The target was a tRNA-binding domain-containing protein from Geotrichum candidum, and the sequence used may represent a single domain of it. Its binding site combined hydrophobic side chains, on strands and adjoining loops, with a number of charged residues, mostly basic.

Target sequence: MVDLRVGHIIKAIKHPDADSLYVSTIDMGDETGPRTVCSGLVNHIPLEEMQDRLVVVVANLKPVKMRGIKSAAMVLCAANDTSVEFVNPPEGSQPGERLFFETYNTSEPEPVLSPKRKIWETLQPGFTTNEQREVVFRKNGDEERKLVNKDGARCLTSSLANVPVR

The starting design was a three-helix minibinder of 70 residues: DLFSENDPYRYALALTALEESDSPEFRAAYKEMEKPFDDALKAGTAAAQQAFVETYGEKLFDEYEKLLNQ

Backbone model:
Amino acid sequence: MVDLRVGHIIKAIKHPDADSLYVSTIDMGDETGPRTVCSGLVNHIPLEEMQDRLVVVVANLKPVKMRGIKSAAMVLCAANDTSVEFVNPPEGSQPGERLFFETYNTSEPEPVLSPKRKIWETLQPGFTTNEQREVVFRKNGDEERKLVNKDGARCLTSSLANVPVR
Amino acid sequence: DLFSENDPYRYALALTALEESDSPEFRAAYKEMEKPFDDALKAGTAAAQQAFVETYGEKLFDEYEKLLNQ
Repeated sequence: MVDLRVGHIIKAIKHPDADSLYVSTIDMGDETGPRTVCSGLVNHIPLEEMQDRLVVVVANLKPVKMRGIKSAAMVLCAANDTSVEFVNPPEGSQPGERLFFETYNTSEPEPVLSPKRKIWETLQPGFTTNEQREVVFRKNGDEERKLVNKDGARCLTSSLANVPVR
Repeated sequence: DLFSENDPYRYALALTALEESDSPEFRAAYKEMEKPFDDALKAGTAAAQQAFVETYGEKLFDEYEKLLNQ
């Protein structure tokens, strides 16, 4: 089970050794403090728009190294061929708040997803935005399920509808 | 399935797993592909990333699948 949370980008910089990556410090509510995350957003999102904002993160991916910097989560974005937008958590969200696809909020996520089980790779193709710009999950033609917080408030993009979320 | 312009995670995950393996075969595969991958990230262009994928992508994921299935 994927751990989806609200994150707060405290600060982002361009990666010193990779022209296409930002390195962000993101508060995800962990007692151990914020995490470092690398994101391939430089050519799509201006640096000033990265700063001091709420995002949705995938918080239980196995950390990876990118040009010497360890990345410990992923920032979710909606994208078509030419544009990338953040997924926006519900208004008033706080860092660390859990997000769920409707009817899947009864299971605890794994601490770290096993790469052998390919859970992220199997689930991610079902993550999209719908006509109303809501982030949804749909598997095998089943009914779409909206990404929500504990109060049922939805996650939206600013403009991108009917596109992949990754 | 391409090394997307904006999302190197899938490739970084495979390379990190090969680096961390106890197997000389998998660490040797890592050593072959480490610098080309780092160079593609450093360049930061779609062309450089695509060139990496075309040259090393199949080998990388073949080795990664072997590691996952042992």

All structures and binding effects described here were computed, and none was measured.

At the outset, binder helix 1 laid P8, Y9, A12 and L13 against a target patch that included L61, V64, M66 and M74, while binder Y9 and T16 hydrogen-bonded to the target backbone. Acidic residues from all three helices paired with target K62, K65, R67 and K118. Each variant was made from, and compared with, the best design so far, termed the baseline.

K42R with A43Y, both in helix 2, gave a predicted loss. Binder K42 had shared a backbone hydrogen bond with target D19 while lying near the like charge of target R67, and A43 had only grazed D19. Arginine would preserve that repulsion and tyrosine might crowd the loop, but the variant could not be placed reliably enough to tell.

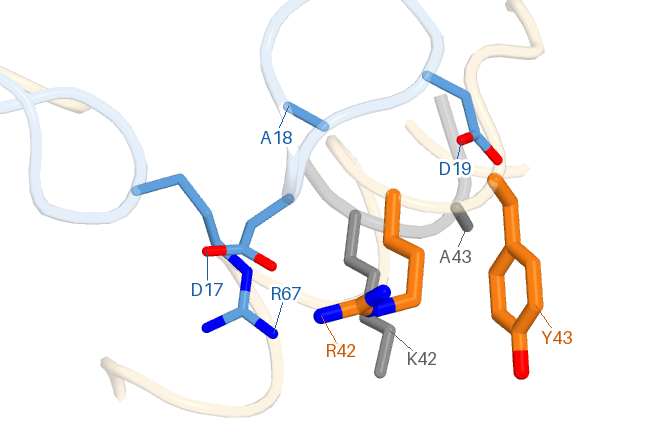
K42R and A43Y near target D19 and R67, with old side chains in gray, new ones in orange and target residues in blue. These views use one predicted model apiece and draw its polar contacts as dashes; the text goes by what most predictions agree on, which may be fewer bonds.

L41W made the design less likely to bind, by the model. This helix 2 leucine had rested against target M66 and R67. No dependable pose emerged with tryptophan, whose large ring may have been too bulky for the space.

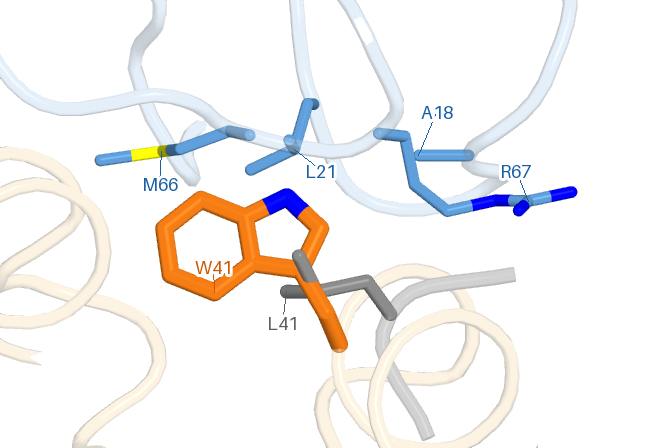
L41W overlaid on the earlier pose, with target A18, L21, M66 and R67.

Combining N6D in helix 1 with E65M in helix 3 produced a predicted loss. Binder N6 had no stable contact, whereas E65 had formed a salt bridge with target K118 that methionine cannot make. Losing that pair was a plausible cause, although the variant's placement was uncertain and the mutations were not separated.

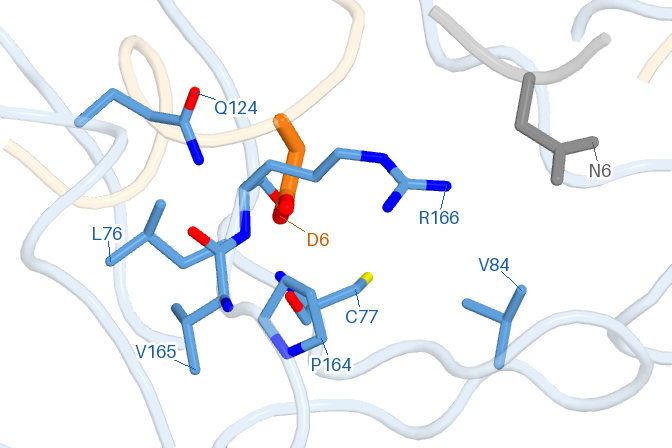
N6D overlaid on the earlier pose, near target C77, Q124 and R166.

The helix 2 mutations D38F and K42D brought a large predicted gain and became the baseline. Binder F38 gave up the aspartate's salt bridge with target R67 but lay against both M66 and R67, whose long side chains suit an aromatic ring. Binder D42 removed a positive charge near R67 and hydrogen-bonded to target S20 and the backbone of D19 and S20, despite the like charge of D19. As the pose shifted, binder E34 took over the pairing with R67 and Y9 reached target W120, while binder E20 parted from target K62 and binder L41 from M66 and R67. Either mutation, or both, could have supplied the gain.

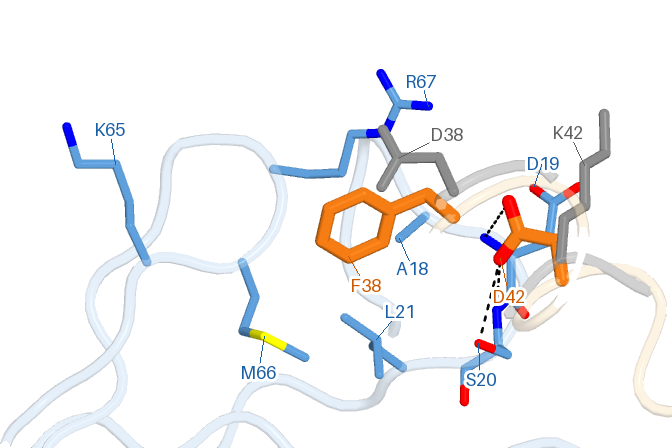
D38F and K42D with target D19, S20, M66 and R67, the old binder overlaid on the new pose.

With D1Q and F61L, the model judged the design more likely to bind, and both were carried forward. At the binder's N-terminus, Q1 made a backbone hydrogen bond with target H44, where D1 had no regular partner. Binder position 61, in helix 3, made no lasting contact with either side chain, so any contribution from it was presumably indirect.

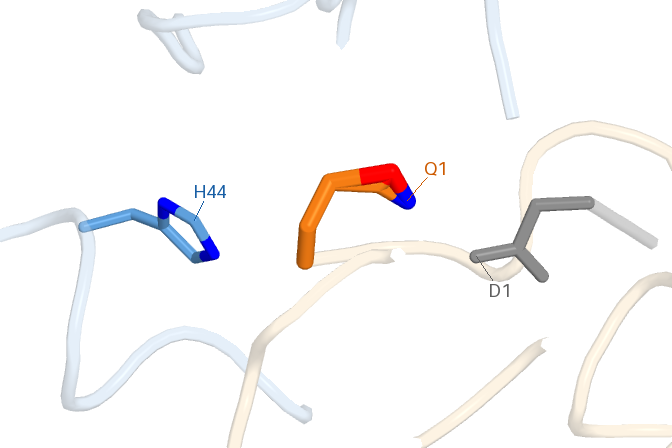
D1Q beside target H44, the old binder overlaid on the new pose.

L2I with Y9L caused a large predicted loss. Binder L2, in the N-terminal loop, had merely brushed target R166, but Y9 had packed against target L61, V64 and M74 and hydrogen-bonded to the K62 backbone. The shorter leucine scarcely reached this patch and had no hydroxyl to offer, and binder L13 also lost contact with target P115. Position 9 therefore seemed the likelier cause.

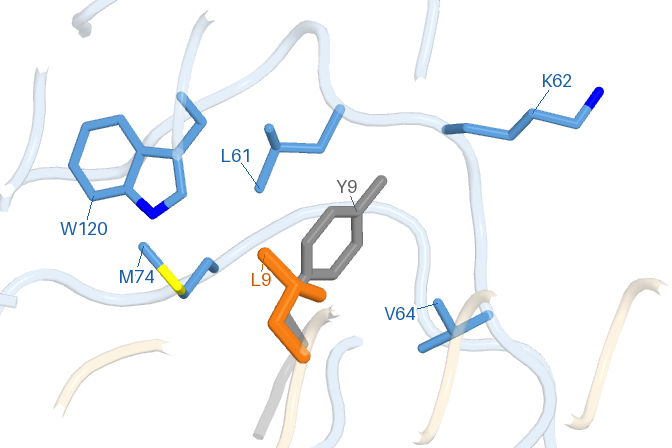
Y9L among target L61, K62, V64, M74 and W120.

The helix 1 pair Y9F and E19R left the design far less likely to bind, by the model, and without a trustworthy pose. Phenylalanine lacks the tyrosine's hydrogen-bonding hydroxyl, while arginine brought a positive charge to a position that had lightly touched target K65. Both could have contributed.

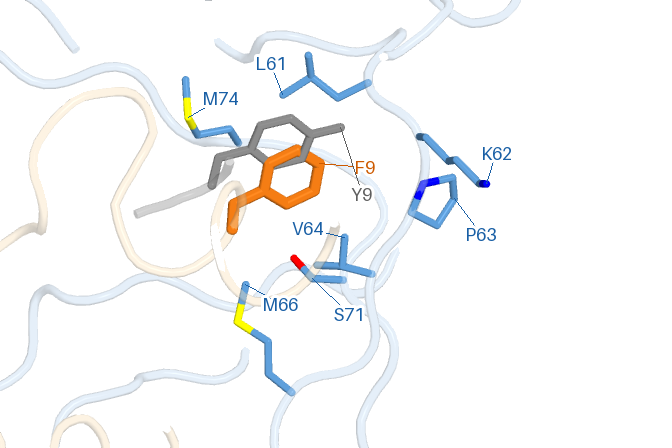
Y9F with target L61, K62, V64 and M74.

For F3H with L13Y, the result was a large predicted loss. Binder Y13 kept the leucine's contacts with target K62, V64 and P115, and loop residue 3 exchanged a glancing contact with target R166 for one with Q124. Elsewhere, target K118 lost its salt bridge with binder E65 and lay near the like charge of binder R10. That change may have mattered, since the contacts at the mutated positions explained little.

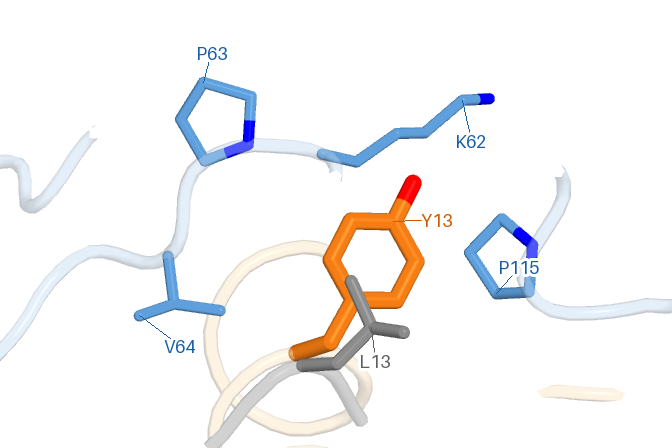
L13Y against target K62, P63, V64 and P115.

E19D with K35R left predicted binding essentially unchanged and was not retained. Binder D19 formed a salt bridge with target K65, which the glutamate had only skimmed, and position 35 in helix 2 stayed at the fringe of target R67. Both mutations conserved charge, and the added salt bridge brought no evident net benefit.

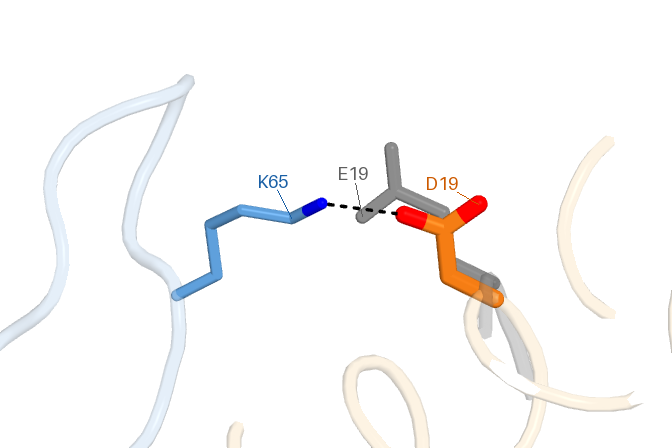
E19D beside target K65.

A large predicted loss followed L41E with L68W. In the baseline, binder L41 packed against target L21 and made a backbone hydrogen bond with S20, and glutamate kept neither contact. In helix 3, W68 settled against target K62 and P115, where leucine had hardly reached K116. The pose shifted, removing the packing of binder Y9, A12 and T16 on target M74, M66 and V64, respectively, and bringing binder D39 near the like charge of target D19. The new contacts apparently did not compensate.

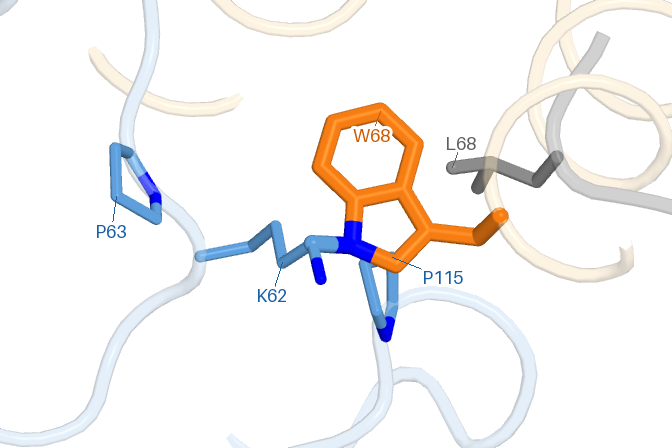
L68W with target K62, P63 and P115, the old binder overlaid on the new pose.

By the model, the variant carrying E34K and L41K was much less likely to bind. Its placement was unresolved, but a lysine at binder position 34 would repel target R67, the glutamate's former partner, and one at 41 would set a charge against the hydrophobic target L21.

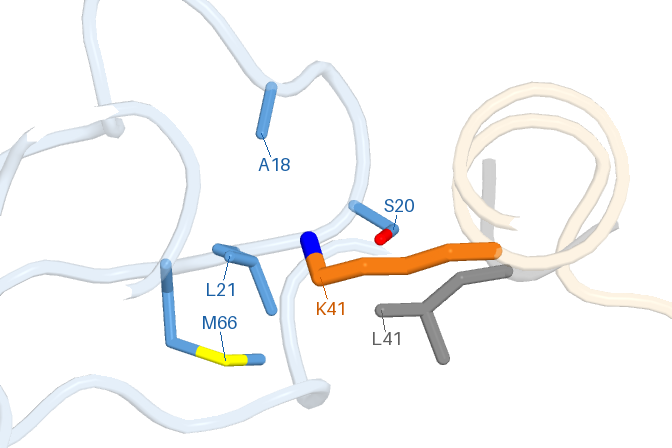
L41K overlaid on the earlier pose, near target A18, S20, L21 and M66.

Pairing Y9F with E19Q gave a large predicted loss. Binder F9 still packed against target L61, V64 and M74, as well as W120, but the hydrogen bond to the K62 backbone was gone. Binder Q19 touched target K65 as lightly as the glutamate had. This pointed to the tyrosine hydroxyl, although both Y9F variants also removed the negative charge at position 19.

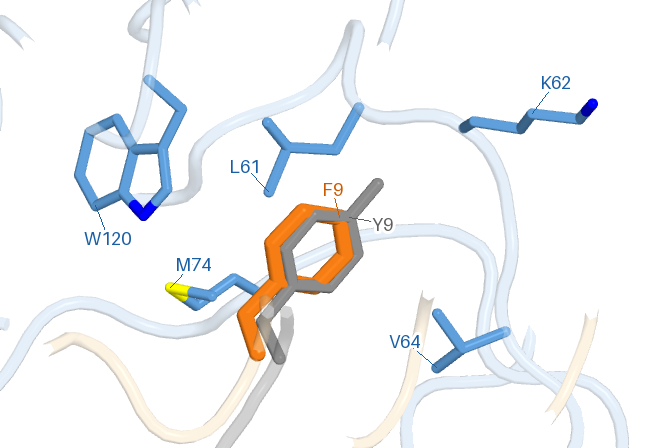
Y9F among target L61, K62, V64, M74 and W120.

E20Y with F38W made binding less likely, according to the model. In helix 1, Y20 gained packing and a hydrogen bond with target K65, where E20 had been unengaged, and W38 kept the contacts with target M66 and R67. Binder D42, however, lost its hydrogen bonds to target S20, perhaps because the larger ring one turn away disturbed the fit of helix 2.

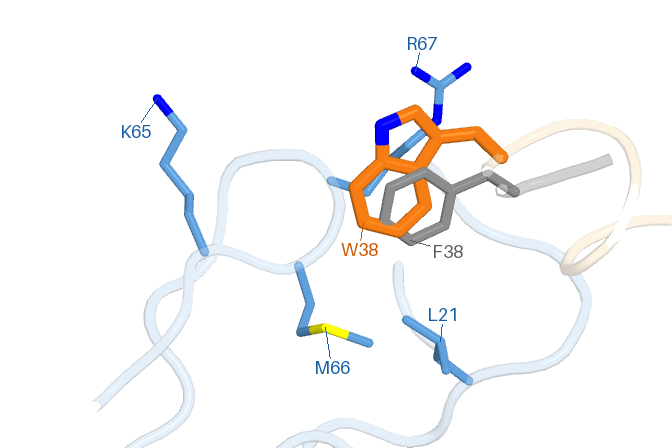
F38W with target L21, K65, M66 and R67.

S4E alone was neutral in the prediction and was not kept. This loop serine had been in marginal contact with target R166, and glutamate, despite its complementary charge, found no stable partner.

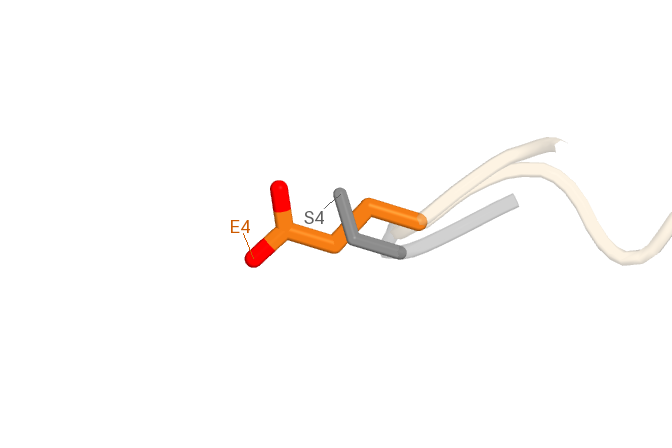
S4E, with no target residue close enough to be drawn.

P8I yielded a large predicted gain and became the baseline. The proline in helix 1 no longer had a consistent contact, whereas isoleucine packed against target M66. The pose shifted, and binder E5 came to rest on target S39 and L41 and hydrogen-bonded to the G40 backbone. Binder Y9 lost its packing on target M74, and D42 its bond to the S20 side chain. The gain belonged to this single mutation, probably through hydrophobic packing and perhaps through relief of proline's backbone constraint.

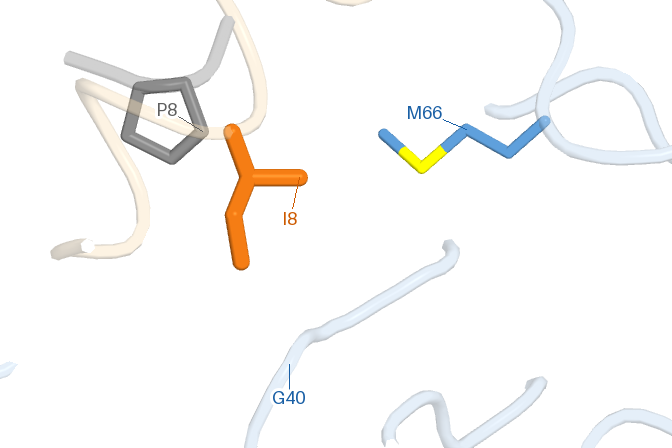
P8I beside target G40 and M66.

S4F produced no appreciable predicted gain or loss, so the baseline stood. Serine had by now packed against target R166, and phenylalanine extended this contact to A79 and V84. Binder N6 also gained a backbone hydrogen bond with R166, and Y9 regained target M74. The contacts did not explain why this larger interface made no difference.

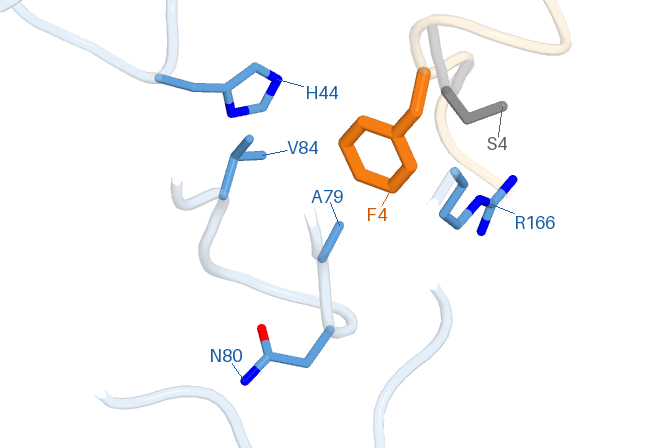
S4F near target A79, V84 and R166.

The best design overall carried D1Q, P8I, D38F, K42D and F61L. By the model, it was far more likely to bind than the starting design, and its interface was predicted with confidence.

Final sequence: QLFSENDIYRYALALTALEESDSPEFRAAYKEMEKPFFDALDAGTAAAQQAFVETYGEKLLDEYEKLLNQ

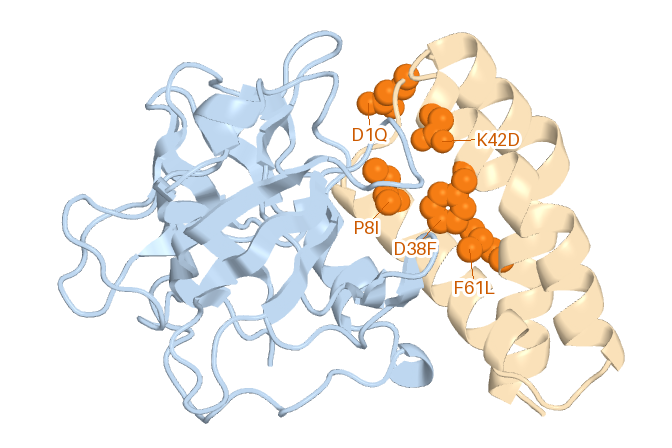
The final complex, with the target in pale blue, the binder in pale orange and side chains that differ from the start as orange spheres.

The predictions favored a binder whose first helix covered target L61, V64 and M66 with I8, Y9, A12 and L13, while Y9 and T16 hydrogen-bonded to the target backbone. On helix 2, they favored phenylalanine at 38 against target M66 and R67, leucine at 41 against target L21, and aspartate at 42 to hydrogen-bond with the target's D19–S20 loop. Acidic binder residues at 19, 34 and 65 complemented target K65, R67 and K118, while position 4 tolerated both replacements tried.

The changes to avoid, inferred mostly from paired mutations, were replacing Y9, placing a charge or tryptophan at 41, enlarging the side chains at 13, 38 or 68, and removing those acidic partners. Added contacts did not reliably bring a predicted gain, particularly when existing packing or hydrogen bonds were lost in exchange.